Client: Which surface of my target, a DUF3617 family protein from Parvularcula marina, does this 94-residue minibinder cover?

Target: MSIFLGLLAGMTLLGQTDAGTLYARDFQGEFAPKGSCAMPTEHWVFTAREVTQGKIACQVASLSSQDGHVVVATRNCTKNGQPLPDRHYSLDLMSEDMVKVQVGETASLLQRCPTNR

Starting binder: QQQQFWQQMAEQYAEPYPEQPQQFLAEYYEGGARVRVRRRRRRGREYYEFFLEAGGQRRRVRILRNYFDREFPSRSARRQFIRILFAYARRAAQ

Backbone model:
């Protein structure tokens, strides 16, 4: 019976990670191009409810994922307070500290900013 | 566009690397430069590591395996990525 219990435990350990868990683990936080973390205007900030990118702010509407790739669908986007069309942020973890963010045809290479004061 | 993105990745994220590994998945040679590839597991994640050697310089780039396999699914795409690494390695050796 222990073999059967081991198989069940192994099956649960192989369960798929949902988009919210991946987003929180790999993509929530502050990011910037390398060397730009001290420049707030270069920041991309991903939270559970909002994505900001410089002067652009969007509300998170939904998350989807496949093989570690996360798409953040947003709504109510503004730039400097002016309405923008809805945006989708495609997120890939390329390495431990390196994230690719794609919006439309533009891909940005970002580094996670350290949490300091 | 894509080529510029990957050129920037190599320039910003390749890091110095002391000589350590003896087993590689693949090796490529071009113009006095060498690119070697291995797969390594770190902290529960699998990476490809690309080791670049030219002019006495040794640099390493790590890319998550799942991301790389999705982004470069064909032999042709992988060869183009390797060519970008060679271009970087030669520039870094100057």

Consultant: Mainly a patch of strands, where target Met94, Met98 and Leu109 offer hydrophobic surface beside the charged Asp92, Glu96 and Lys100. All structures and binding outcomes here are computed, not measured.

Client: The first round makes Y13R, R45F and Y47W. Binder Tyr13 rests on target Met98 and Leu109, Arg45 pairs with target Asp26, and Tyr47 grazes target Ser95 and Glu96. Is this predicted to bind better?

Consultant: No, far worse, so the start remains our baseline. No reliable pose emerges. Putting charge against a hydrophobic patch may contribute.

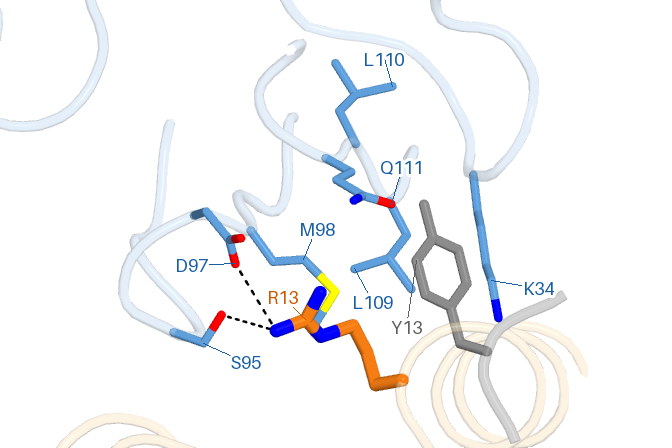
Y13R near target Met98 and Leu109, with the old side chain gray, the new one orange and target residues blue. Each close-up shows one of several predicted models, with close polar atoms joined by dashes; the discussion ignores those that don't recur across predictions.

Client: Next come F5W and R70K. Phe5 lies against target Met94, Lys100, Ala107 and Leu109; Arg70 bonds to target Asp92 and the Asp67 backbone. Is predicted binding worse?

Consultant: Yes, worse. Trp5 trades target Met94 for Ser108, and Lys70 hardly reaches its partners. Salt bridges to target Glu96 and Lys100 also disappear. Either mutation could be responsible.

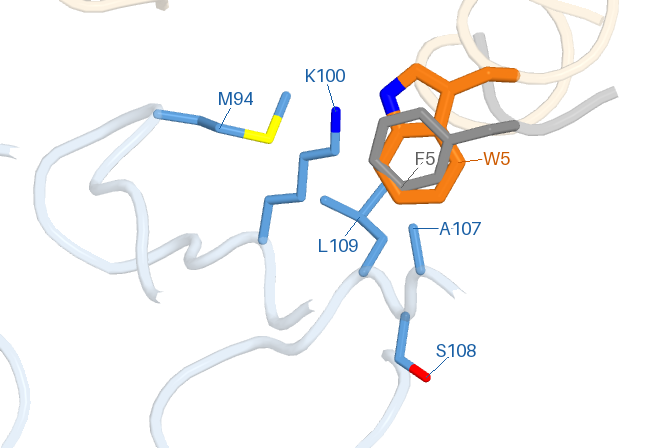
F5W beside target Met94, Ser108 and Leu109.

Client: Ile63 only brushes target Met94. With I63L, do we lose predicted affinity?

Consultant: No, we gain it, and this becomes the baseline. Leu63 settles against target Met94, probably because branching farther from the backbone fits better.

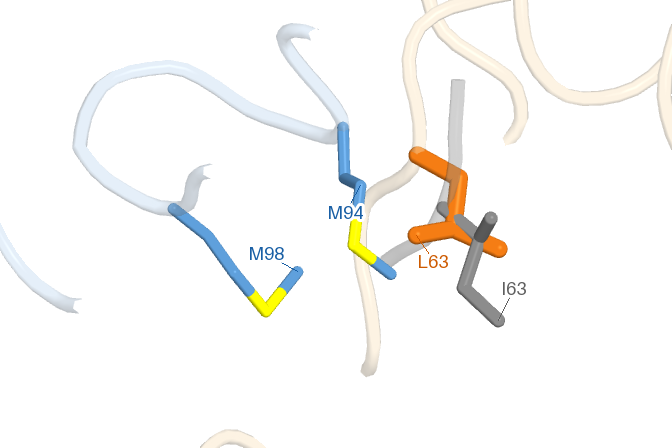
I63L near target Met94 and Met98.

Client: Arg43 pairs with target Glu96, and the Arg62 backbone bonds to target Ser95. After R43F and R62A, is the target expected to be held less tightly?

Consultant: No, more tightly, so both carry forward. Phe43 loses the salt bridge, Ala62 keeps the backbone bond, and binder Tyr13 gains target Lys34. These contacts don't clearly explain the gain.

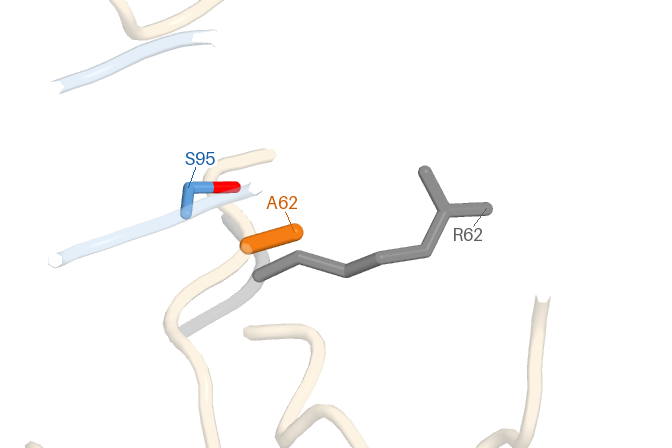
R62A beside target Ser95.

Client: Take M9F, Y47K and E71Q. Met9 touches target Met98 and Leu109, Tyr47 skims target Ser95 and Glu96, and Glu71 pairs with target Lys100. The predicted effect?

Consultant: Decline. Phe9 swaps target Leu109 for Met94, and Gln71 loses the salt bridge. Those losses may outweigh the new bridge from Lys47 to target Glu96.

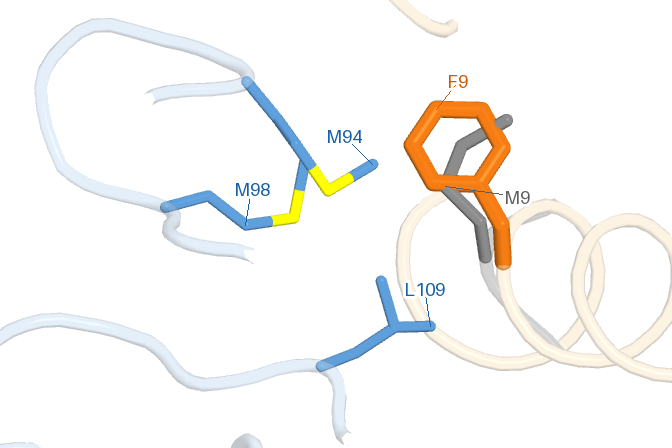
M9F among target Met94, Met98 and Leu109.

Client: R75E, R78Q and F86Q change residues with no lasting target contact. Is this version predicted to beat the baseline?

Consultant: Yes, and it replaces it. Glu75 meets target Ser2, Gln78 hydrogen-bonds to that serine and touches target Phe4, and binder Val37 reaches target Ile3. Gln86 stays off the interface. No single mutation can take credit.

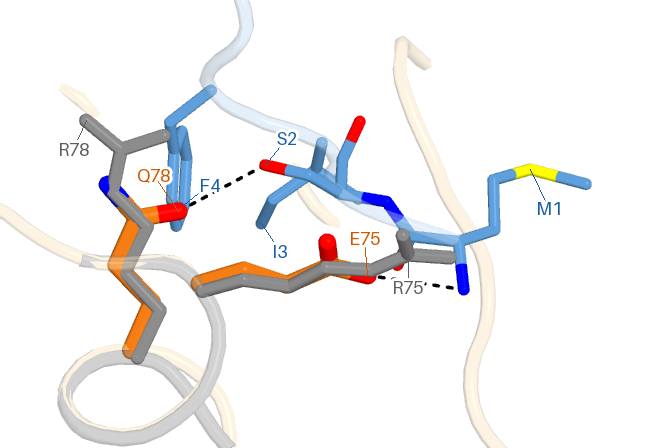
R78Q and R75E near target Ser2 and Phe4, with the old binder laid onto the new pose.

Client: Now Q12P, A62K and L64Q. The backbones of Gln12, Ala62 and Leu64 bond to target Lys34, Ser95 and Met94 respectively, and Leu64 lies along target Leu93 through Ser95. Is modelled binding worse?

Consultant: Yes, far worse, with no dependable pose. Proline may disrupt the first helix, and polar glutamine may suit the leucine's site poorly.

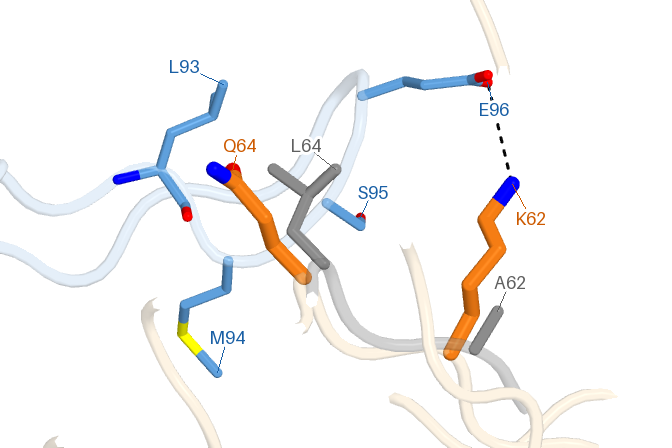
L64Q and A62K beside target Leu93, Met94 and Ser95.

Client: Gln78 contacts target Ser2 and Phe4. If we revert it with Q78R, does computed affinity fall?

Consultant: No, it is about level, and the baseline keeps Gln78. The contacts with target Ser2, Ile3 and Phe4 vanish, suggesting they contribute little.

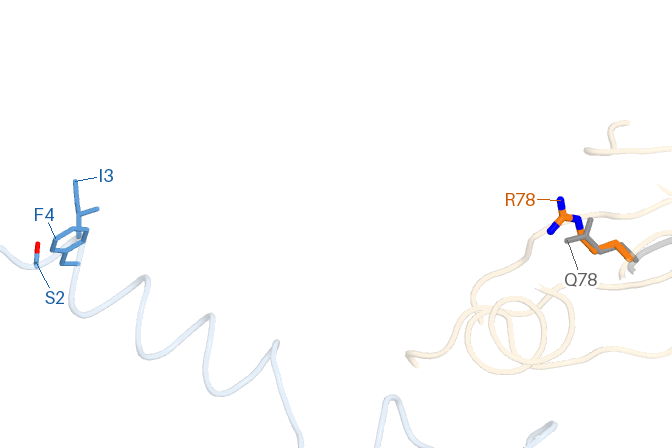
Q78R near target Ser2, Ile3 and Phe4.

Client: What about W6Y, Q20E and F43R? Trp6 sits on target Met94, Gln20 has no stable partner, and Phe43 grazes target Glu96. Should we expect looser binding?

Consultant: No, the prediction is tighter, making this the baseline. Tyr6 makes only glancing contact, while Arg43 regains its bridge to target Glu96. Binder Phe5, Gln8 and Met9 gain target Ser108, Leu109 and Met94 respectively. Perhaps the smaller ring lets the helix settle, but its effect isn't isolated.

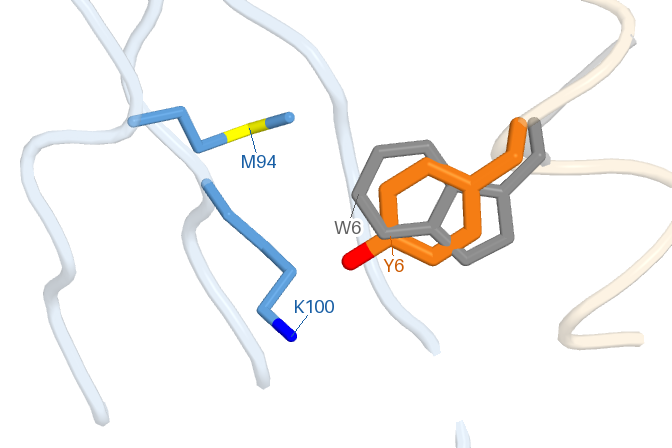
W6Y near target Met94 and Lys100.

Client: Tyr67 leans on target Asp92, Met94 and Lys100, hydrogen-bonding to the lysine. Briefly, what is predicted for Y67V?

Consultant: A steep decline. Val67 retains only target Met94, and binder Glu71 loses its bridge to target Lys100. Valine seems too short to span this site and lacks the hydroxyl.

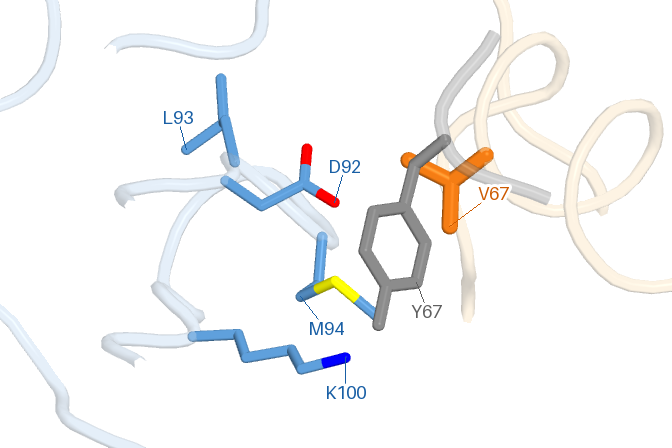
Y67V beside target Asp92, Met94 and Lys100.

Client: Arg42 now has no steady partner, while Arg45 pairs with target Asp26 near the like-charged target Arg25. Do R42N and R45L give a better predicted binder?

Consultant: No, they're on par, so the baseline stands. Asn42 grazes target Glu96, and Leu45 loses contact. Removing attraction and repulsion together may cancel out.

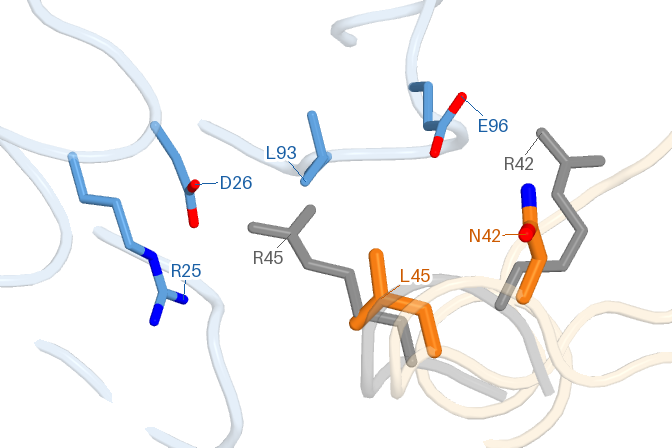
R45L and R42N near target Arg25, Asp26 and Glu96.

Client: Leu25 just brushes target Met1. Is L25Y predicted to bind worse?

Consultant: No, comparably, and it isn't kept. Tyr25 makes no lasting contact, so this position looks peripheral, although binder Arg43 loses its salt bridge.

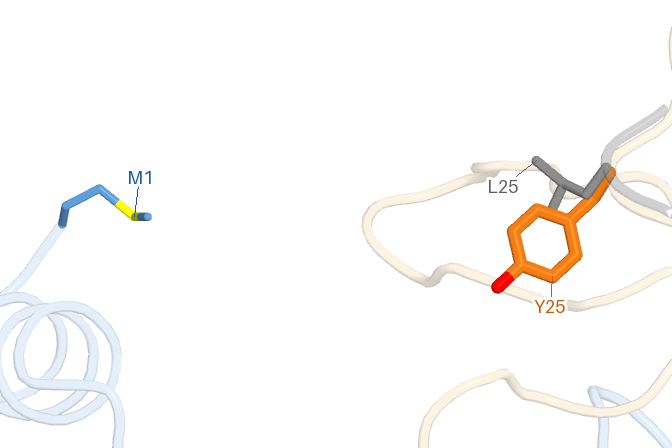
L25Y near target Met1.

Client: Consider Y6L, R45G and Y67W. Tyr6 skims target Met94 and Lys100, Arg45 pairs with target Asp26, and Tyr67 spans target Asp92, Met94 and Lys100. Do we lose affinity?

Consultant: Yes, predicted affinity falls. The pose shifts, Leu6 and Gly45 lose contact, and Trp67 misses target Lys100. Tryptophan may be a poor substitute for tyrosine's hydroxyl, though glycine could also loosen its strand.

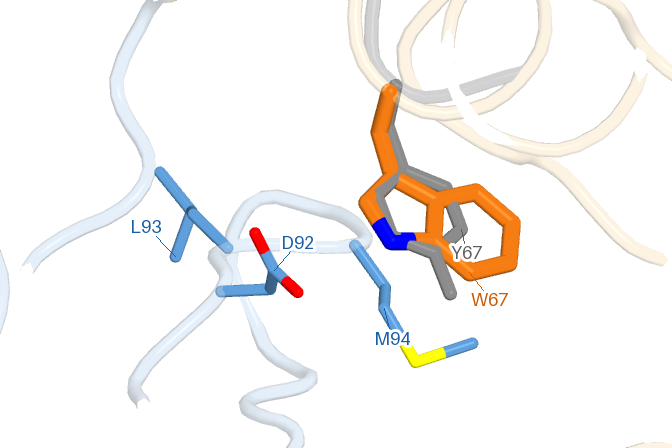
Y67W near target Asp92 and Met94, with the old binder laid onto the new pose.

Client: This round makes L64A, R70K and E71Y. Leu64 covers target Leu93 through Ser95, Arg70 engages target Asp67, His69 and Asp92, and Glu71 pairs with target Lys100. Is the modelled grip weaker?

Consultant: Yes, weaker. Ala64 keeps only its backbone bond, Lys70 loses target Asp67, and Tyr71 turns to target Asp92. Lost hydrophobic packing and the lost lysine bridge are plausible causes.

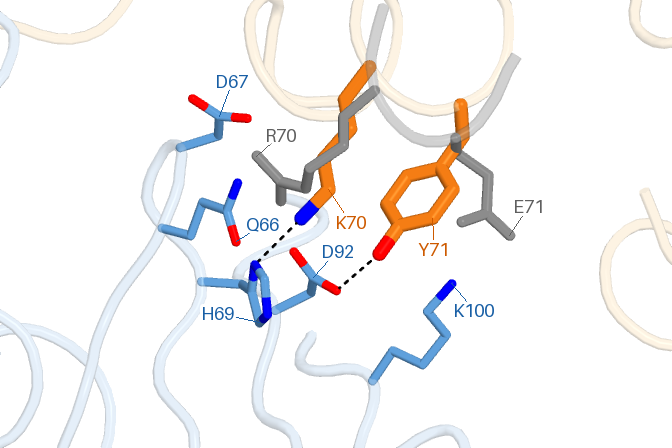
R70K and E71Y among target Asp67, His69, Asp92 and Lys100.

Client: With R45E, L63N and E71G, the old residues contact target Asp26, Met94 and Lys100 respectively. Your shortest summary of the prediction?

Consultant: A large decline, without a trustworthy pose. Glu45 could repel target Asp26, Asn63 gives up hydrophobic surface, and Gly71 may weaken its helix.

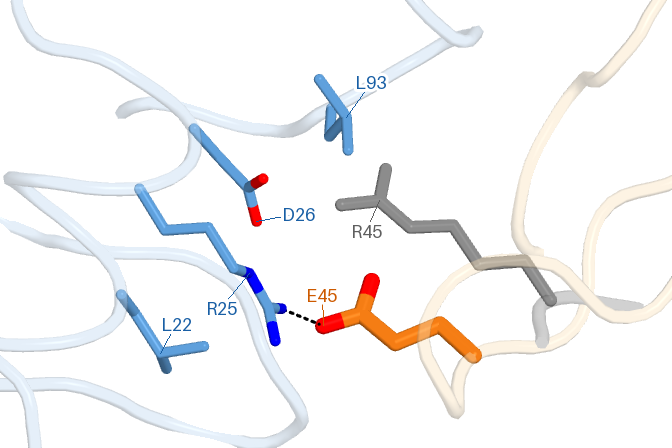
R45E near target Arg25 and Asp26.

Client: And Y13G, R43M and R45K? Tyr13 rests on target Lys34, Met98 and Leu109; the arginines pair with target Glu96 and Asp26. Is this a better binder than the baseline?

Consultant: No, it is predicted to be poorer. All three new residues make only faint contact, and binder Met9 loses target Leu109. Losing the ring probably matters most, since other rounds tolerate replacing either arginine.

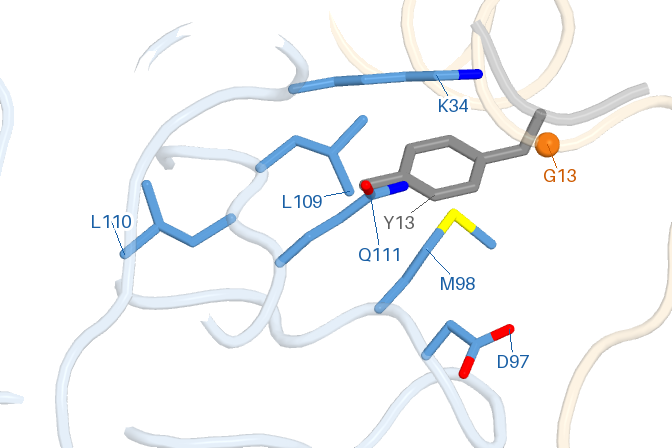
Y13G beside target Lys34, Met98 and Leu109.

Client: Which design is best overall?

Consultant: The baseline from round nine, carrying W6Y, Q20E, R62A, I63L, R75E, R78Q and F86Q. It is predicted to bind far better than the start, with a confidently modelled interface.

Final binder: QQQQFYQQMAEQYAEPYPEEPQQFLAEYYEGGARVRVRRRRRRGREYYEFFLEAGGQRRRVALLRNYFDREFPSESAQRQFIRILQAYARRAAQ

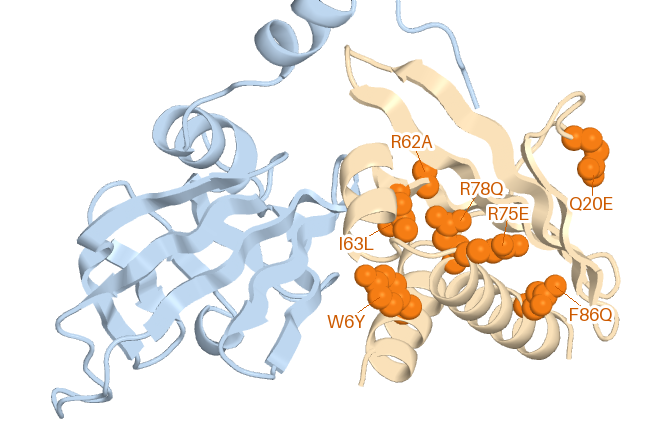
The final complex, with the target pale blue, the binder pale orange and side chains that differ from the start as orange spheres.

Client: So what does this target want?

Consultant: The predictions favor hydrophobic cover over target Met94, Met98 and Leu109. Single mutations support leucine over isoleucine at binder position 63, and tyrosine over valine at 67. Grouped mutations suggest, less firmly, keeping the binder's aromatic Phe5 and Tyr13, flexible Met9 and aliphatic Leu64, whose backbone also bonds to target Met94.

At the rim, they appear to favor binder Arg70 against target Asp92 and binder Glu71 against target Lys100, while binder positions 25, 42, 43, 45 and 78 tolerate some change. They disfavor designs that cut back the central side chains, put polar groups in their place, or introduce proline or glycine into the contacting helices.